Edits to a nanobody modelled against a bacterial cupin domain-containing protein

The target was a bacterial cupin domain-containing protein: MTLPEHPTFTGRVSARALRVADGDSRLVAYEVTFAAEARTHWHTHPHGQLLLVTAGVARVQLEGAPVAELGPGDSLWIPPAARHWHGAAPAGPMTHIAMQEAAADGATVTWSEPVSDTTYHHDERSTPSKGSP

The starting binder was a nanobody, numbered sequentially along its chain: QVQLQESGGGLVQAGGSLRLSCAASGTISSNYLMGWYRQAPGKEREFVATINSNGYTSYADSVKGRFTISRDNAKNTVYLQMNSLKPEDTAVYYCAVYAFPPYDGLNYSEYWGQGTQVTVSS

In silico complex, binder last:
């Protein structure tokens, strides 16, 4: 049984809150499972985000950088205000823990546009150049 | 609750322009994503343009350079200026607002307009 698609995700994603901010602690943490090729939209976090992959293979991209893959046990720090996306690689589902700090006004994330299939599948190693023989 | 009303659609010849408006009634949270989406006959609804609470604008590749999204916060209104229209831009255009509660990275409220038809004749 799958949940309805979230409007700021592509594909099927399910999440479980591990921590929501309250009182004096602004820590927010979610366990998030992505179906194959499912992913977030582009987004930012006001105080950054720590990702820890616990199962499967993640695809992640910071704007301006190539797509990277992370496996179980890998972590990635995404700096404050950096536009990025993350999701599952094509081979199967992926689960990661996402941890971030809510801003003083309560914002944890600012969402933007979907990640196109072209962007999701882009491989920076394949350079479209008119190279000499 | 938020209610959205689109206007500005219609019939236009290729190369022409239209300006869509989306007026929101009610209070939108300080953390939101507003945008325009379209659905052509026989196709799935697709992203066209968005503007978020930080003022960042984004566009589908098919409309970059031709469409401009903007916001008038005083009037609680979002606009889509559509220039150099092509027959493939023919669709029902929907305004949508996603509002995000504080201290929660996943929950949202979702509001949609009824849609406005844009028809571009060749």
């Amino acid at each position: 049984m799958t949940l309805p698609e979230h409007p700021t995700f592509t594909g099927r994603v399910s999440a479980r809150a591990l921590r929501v901010a309250d009182g004096d602690s602004r820590l927010v943490a979610y366990e998030v499972t992505f179906a194959a090729e499912a992913r977030t939209h582009w987004h930012t976090h006001p105080h950054g985000q720590l990702l820890l992959v616990t199962a499967g293979v993640a695809r992640v991209q910071l704007e301006g950088a190539p797509v990277a893959e992370l496996g179980p046990g890998d972590s990635l720090w995404i700096p404050p205000a950096a536009r990025h996306w993350h999701g599952a690689a094509p081979a199967g589902p992926m689960t990661h823990i996402a941890m971030q700090e809510a801003a003083a006004d309560g914002a944890t994330v600012t969402w933007s546009e979907p990640v196109s299939d072209t962007t999701y599948h882009h491989d920076e190693r394949s350079t479209p150049s008119k190279g000499s023989p | 609750q938020v209610q959205l009303q689109e206007s500005g659609g219609g019939l236009v010849q290729a190369g022409g322009s239209l300006r869509l408006s989306c007026a929101a009634s009610g209070t939108i949270s300080s953390n939101y994503l507003m945008g325009w989406y379209r659905q052509a006959p026989g196709k799935e609804r697709e992203f066209v343009a968005t503007i978020n609470s930080n003022g960042y604008t984004s566009y589908a590749d098919s409309v970059k350079g031709r469409f401009t999204i903007s916001r008038d916060n005083a009037k609680n209104t979002v606009y889509l200026q559509m220039n150099s229209l092509k027959p493939e831009d023919t669709a029902v255009y929907y305004c949508a607002v996603y509002a995000f509660p504080p201290y929660d990275g996943l929950n949202y409220s979702e509001y949609w307009g009824q849609g406005t038809q844009v028809t571009v004749s060749s």

All structures and binding outcomes were computational predictions, and none was measured.

With S58L/Y103D in place, the binder was predicted to fall far below the starting design. In CDR2, Ser58 had hydrogen-bonded to target Ser112 and Glu113, while Tyr103 in CDR3 had rested against target Ala21, Ala102 and Gly106. Leucine offers no hydroxyl and aspartate replaces a ring with a charge, but the complex could not be modelled reliably and neither edit was isolated.

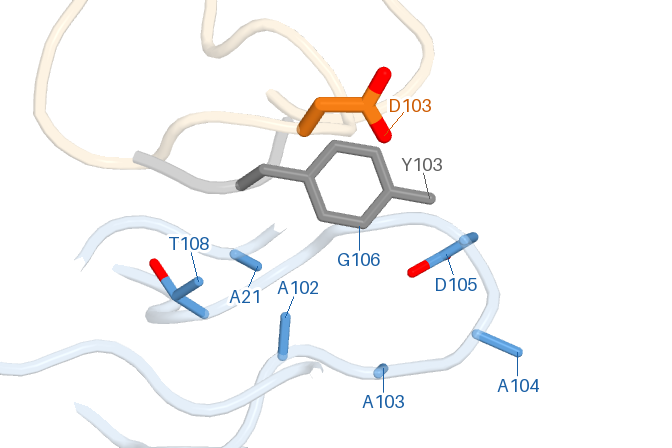
Y103D overlaid on the earlier pose near target Ala21, Ala102 and Gly106, with the old side chain gray, the new one orange and target residues blue. These views use one predicted model apiece and draw its polar contacts as dashes; the text counts only contacts that most of the models share.

There was reason to expect that F100L/Y103F made binding much weaker. Phe100 in CDR3 had lain against target Thr8 and Trp111. Both edits were conservative, removing a ring at 100 and a hydroxyl at 103, yet no dependable binding arrangement emerged.

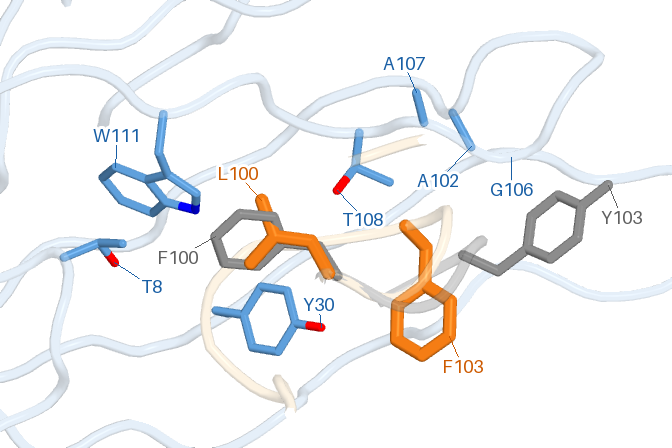
F100L/Y103F overlaid on the earlier pose, with target Thr8, Ala102, Gly106 and Trp111.

For variant F100M/Y108N, predicted affinity decreased sharply. The edits removed the CDR3 rings that had met target Thr8 and Trp111 (Phe100) and target His6 and Pro7 (Tyr108). The binder's placement became uncertain, possibly because flexible methionine and small, polar asparagine could not supply the same flat surfaces.

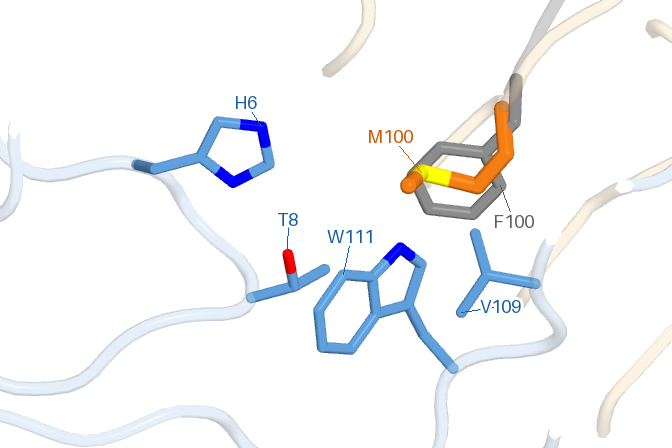
F100M overlaid on the earlier pose, with target His6, Thr8 and Trp111.

The L106E variant showed reduced binding in the model. Leu106 in CDR3 had nestled among target Phe9, Ala15 and Tyr30, with its backbone hydrogen-bonded to target His6. Glutamate kept only the Tyr30 contact, and binder Gly105 lost its bond to that residue, although binder Tyr98 gained one to the backbone of target Glu5. A carboxylate probably suited this largely nonpolar patch poorly.

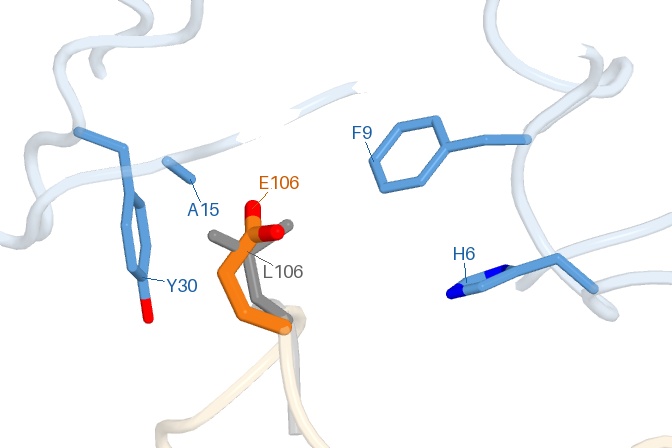
L106E with target His6, Phe9, Ala15 and Tyr30.

Carrying L33I/D104P, the binder was predicted to underperform the working design by a wide margin. Leu33 in CDR1 had contacted target Ser112, and Asp104 in CDR3 had hydrogen-bonded to target Tyr30. Proline removes that polar side chain and constrains the loop, but with no trustworthy complex its effect could not be separated from that of isoleucine.

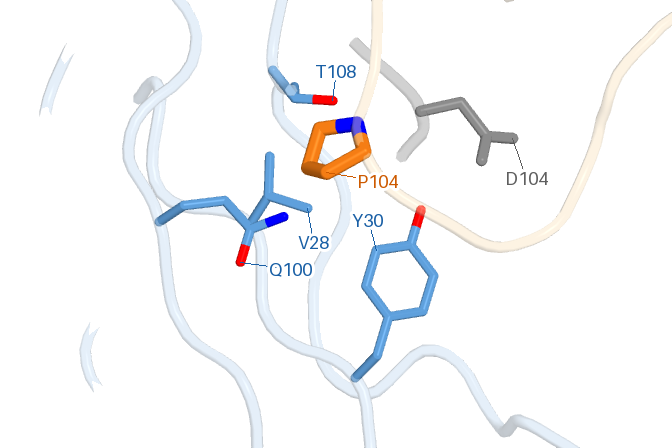
D104P overlaid on the earlier pose, with target Val28, Tyr30 and Thr108.

D104I was expected to weaken binding. Isoleucine gave up the hydrogen bond to target Tyr30 and only grazed that residue and target Val20. Binder Gly105 also lost its bond to Tyr30, and binder Leu106 lost contact with target Ala15, suggesting that a polar residue at 104 helped seat the loop.

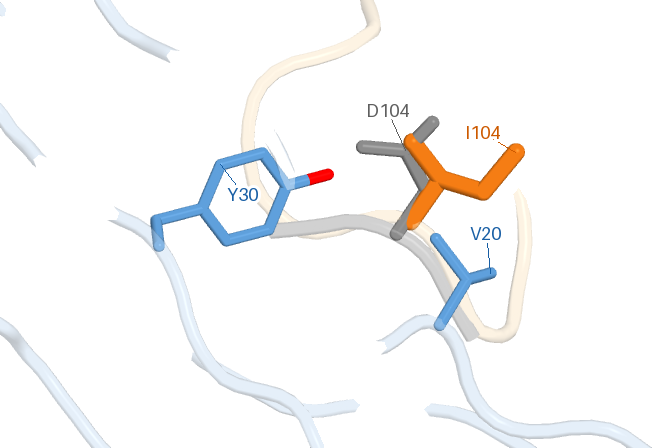
D104I with target Val20 and Tyr30.

Variant Y103K/D104P had a much lower computed affinity than the working design. It removed both the ring beside target Ala21 and the side chain bonded to target Tyr30. The modelled complex was too uncertain to show what either replacement did.

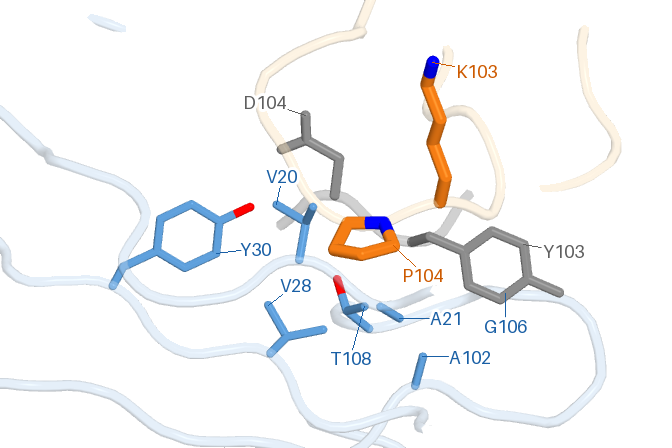
Y103K/D104P overlaid on the earlier pose, with target Ala21, Tyr30, Ala102 and Gly106.

The Y103T/D104L variant showed greatly reduced predicted binding, again without a reliable placement. Threonine has little of tyrosine's reach, and a leucine side chain cannot hydrogen-bond to target Tyr30, so either could have contributed.

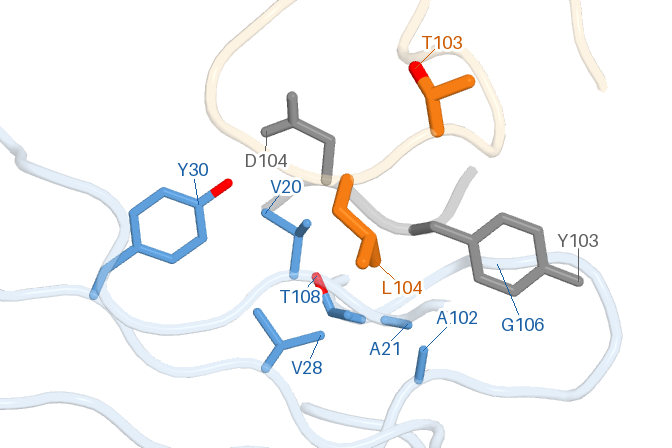
Y103T/D104L with target Ala21, Tyr30, Ala102 and Gly106.

With L106W in place, the binder was predicted to outperform the working design. Tryptophan kept leucine's contacts and extended the packing to target His6 and Val13, suggesting that the patch had room for a larger, aromatic side chain. Binder Tyr103 gained a backbone hydrogen bond to target Ala21, and the backbone bond to target Tyr30 passed from binder Gly105 to Asp104. L106W was carried forward.

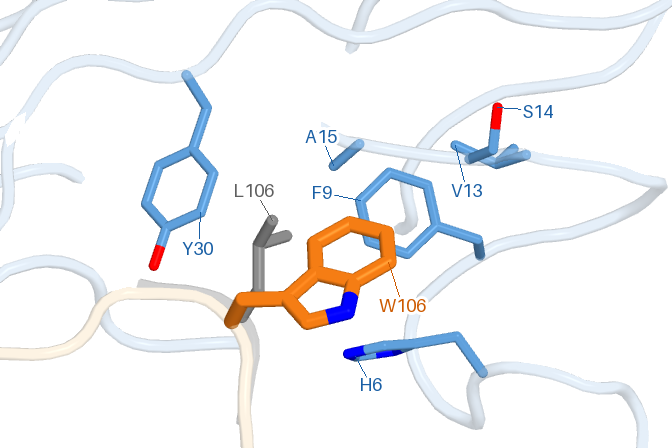
L106W with target His6, Phe9, Val13, Ala15 and Tyr30.

There was reason to expect that D104L made binding weaker than in the new working design. Leucine lost the backbone bond to target Tyr30 and merely brushed it, while binder Tyr103 lost both its bond and its packing with target Ala21. As with isoleucine, a bulky nonpolar residue here appeared to unsettle its neighbours.

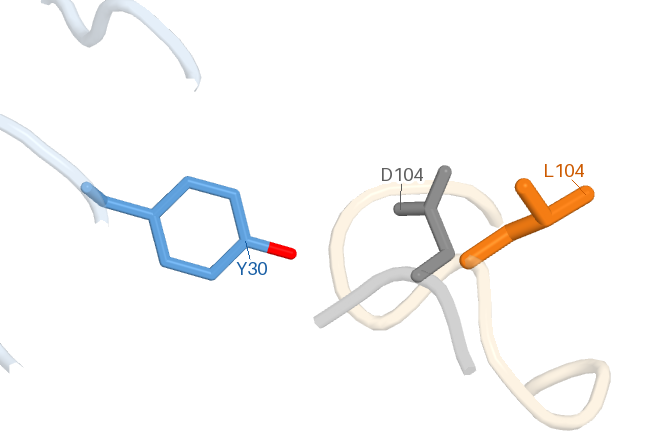
D104L with target Tyr30.

For variant L33I/N52P, predicted affinity dropped steeply. Asn52 in CDR2 had lain against target Thr110 and hydrogen-bonded to the backbone of target Trp111, whereas proline made no lasting contact. Ile33 still met target Trp111 but no longer Ser112. Binder Asn31 also lost its bond to the target Val109 backbone, and binder Phe100 its contact with target Thr8, so the pair seemed to loosen the hold along this target strand.

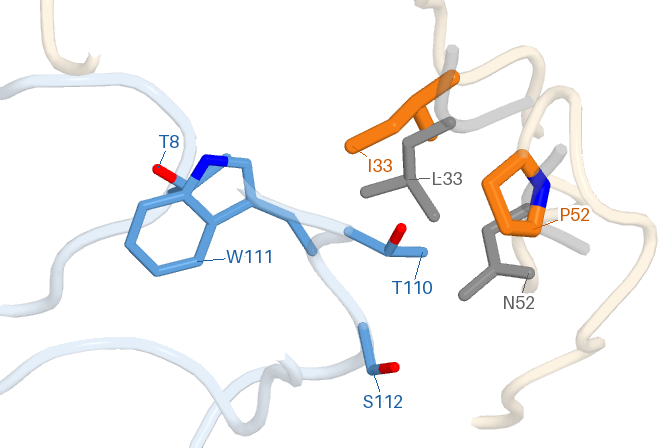
L33I/N52P with target Thr8, Thr110, Trp111 and Ser112.

The E110V variant showed reduced predicted binding. Glu110 in CDR3 had made only glancing contact with target Leu3, and valine made none consistently, while binder Trp106 gained contact with target Ser14. These small changes did not explain the result.

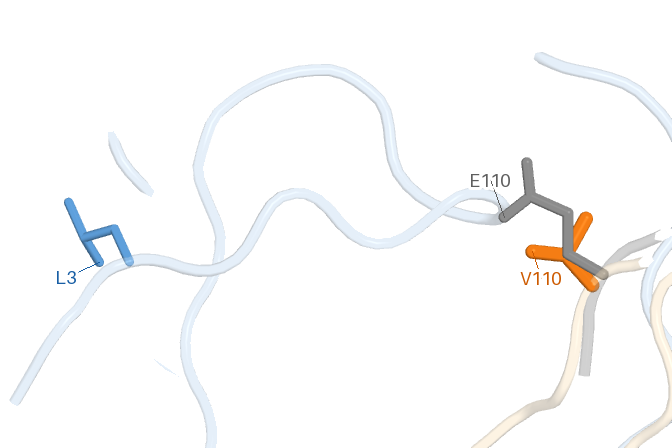
E110V with target Leu3.

With L33I/Y103R, the binder fell well short of the working design in the prediction. Arginine kept the backbone bonds to target Ala21 and Gly106 and reached the backbones of target Gly23 and Ser25. However, it gave up tyrosine's packing against target Ala102 and Gly106 and its bond to the target Ala104 backbone. Ile33 again missed target Ser112, and binder Asn52 lost contact with target Thr110, so either edit could have been responsible.

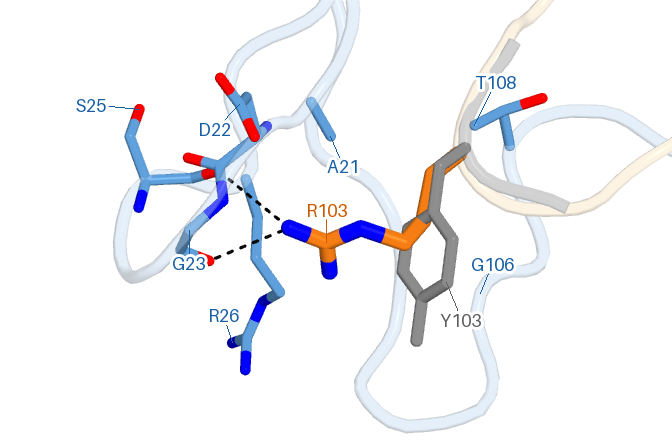
Y103R with target Ala21, Gly23, Ser25 and Gly106.

L33I/W106A was expected to make binding far weaker, and it yielded no dependable complex. Alanine would leave most of the patch around target Phe9, Ala15 and Tyr30 uncovered. That was a plausible cause, though the accompanying L33I prevented a firm assignment.

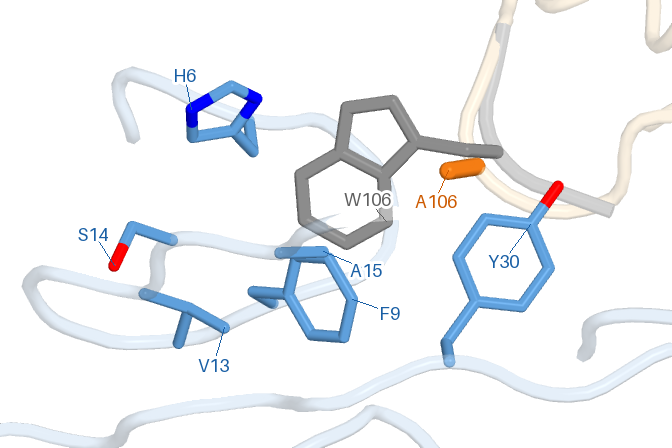
W106A with target His6, Phe9, Val13, Ala15 and Tyr30.

For variant P102Y, computed affinity decreased greatly. Pro102 in CDR3 had sat against target Gly106, which tyrosine only skimmed. Binder Tyr103 lost its bonds to target Ala21 and Ala104 and its contact with target Ala102. Proline's rigid ring may have held the loop in the shape its neighbour needed.

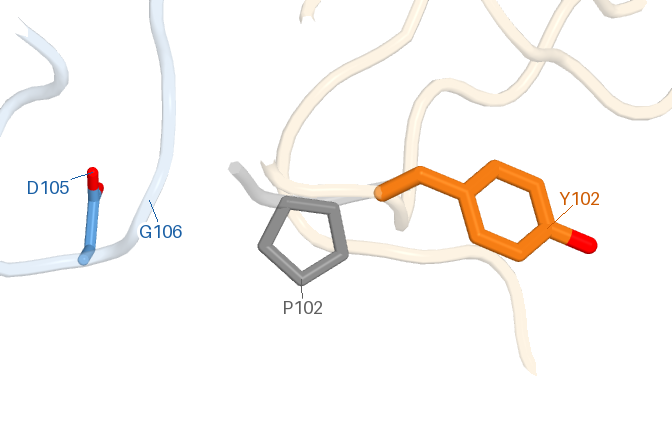
P102Y with target Asp105 and Gly106.

The S58A/D104S variant showed improved binding in the model. Ala58 remained against target Glu113 without serine's hydrogen bonds. Ser104 bonded to target Tyr30 through its side chain and to target Thr108 through its backbone, and binder Gly105 regained its bond to Tyr30. Binder Tyr103 lost its contacts with target Ala102 and Ala104, and binder Trp106 that with target Val13. A small polar residue at 104 plausibly suited the site, but neither edit was tested alone. Both were carried forward.

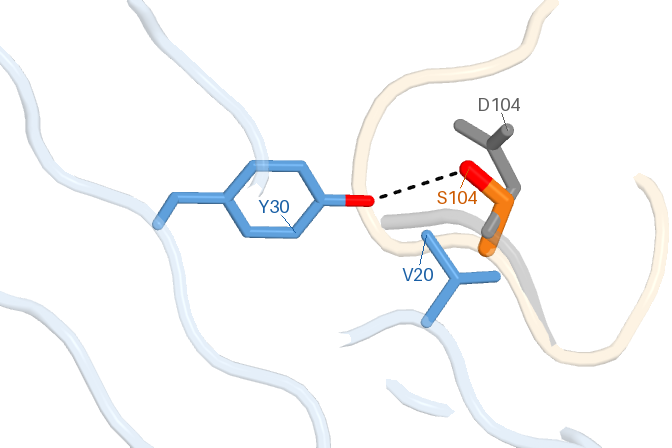
D104S with target Val20 and Tyr30.

With A99L/S109K in place, the binder was predicted to surpass the working design. Neither CDR3 position contacted the target consistently before or after. The backbones of binder Ser104 and Gly105 exchanged partners, now bonding to target Tyr30 and Thr108 respectively. An indirect effect on loop shape was possible, but the contacts did not explain the gain. Both edits were kept.

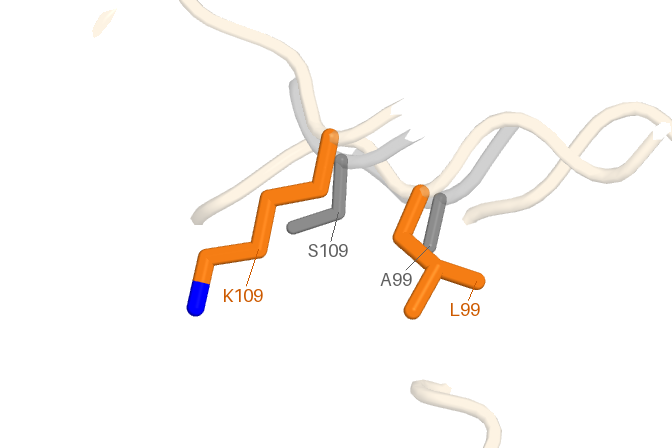
A99L/S109K, with no target residue close enough to be drawn.

There was reason to expect that S53L/A58H made binding much weaker. In CDR2, Leu53 pressed more fully against target Thr110 than serine had, and His58 added target Pro114 to its contact with Glu113. New contacts also formed with target Leu3, Glu5 and Thr108. However, binder Leu33 lost target Trp111 and Ser112, and framework Phe47 lost target Glu113, suggesting that the added bulk displaced the binder from this strand.

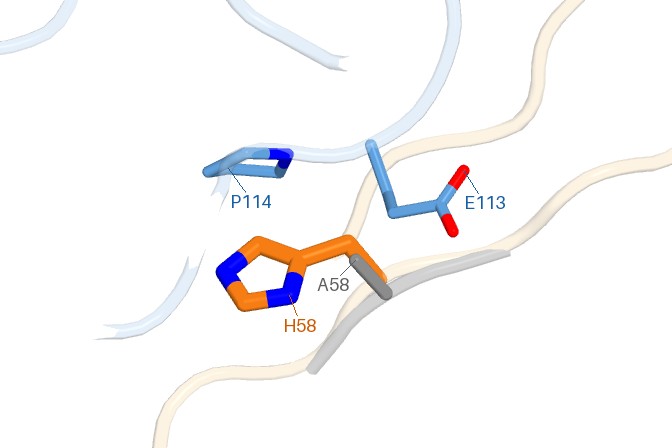
A58H with target Glu113 and Pro114, the old binder overlaid on the new pose.

The best design carried S58A/A99L/D104S/L106W/S109K and was predicted to bind far better than the start, with a confidently modelled interface: QVQLQESGGGLVQAGGSLRLSCAASGTISSNYLMGWYRQAPGKEREFVATINSNGYTAYADSVKGRFTISRDNAKNTVYLQMNSLKPEDTAVYYCAVYLFPPYSGWNYKEYWGQGTQVTVSS

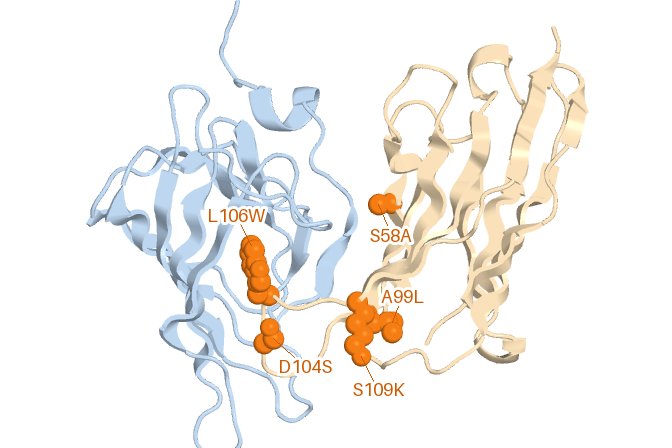
The final complex, with the target pale blue, the binder pale orange and side chains that differ from the start as orange spheres.

Overall, the predictions favored an interface carried largely by CDR3. They preferred a large aromatic residue at binder position 106, against target His6, Phe9, Ala15 and Tyr30, along with proline at 102 and a small polar residue at 104 able to bond to target Tyr30. Binder Phe100, Tyr103 and Tyr108 appeared worth keeping as aromatic contacts, although they were only changed in paired edits. The same caveat applied to binder Leu33, Asn52 and a small residue at 58, which lined target Thr110 to Glu113. Leu99, Lys109 and Glu110 of the binder were favored for unclear reasons. The predictions argued against a negative charge at binder position 106, bulky nonpolar residues at 104, tyrosine at 102, and enlarging 53 and 58 together.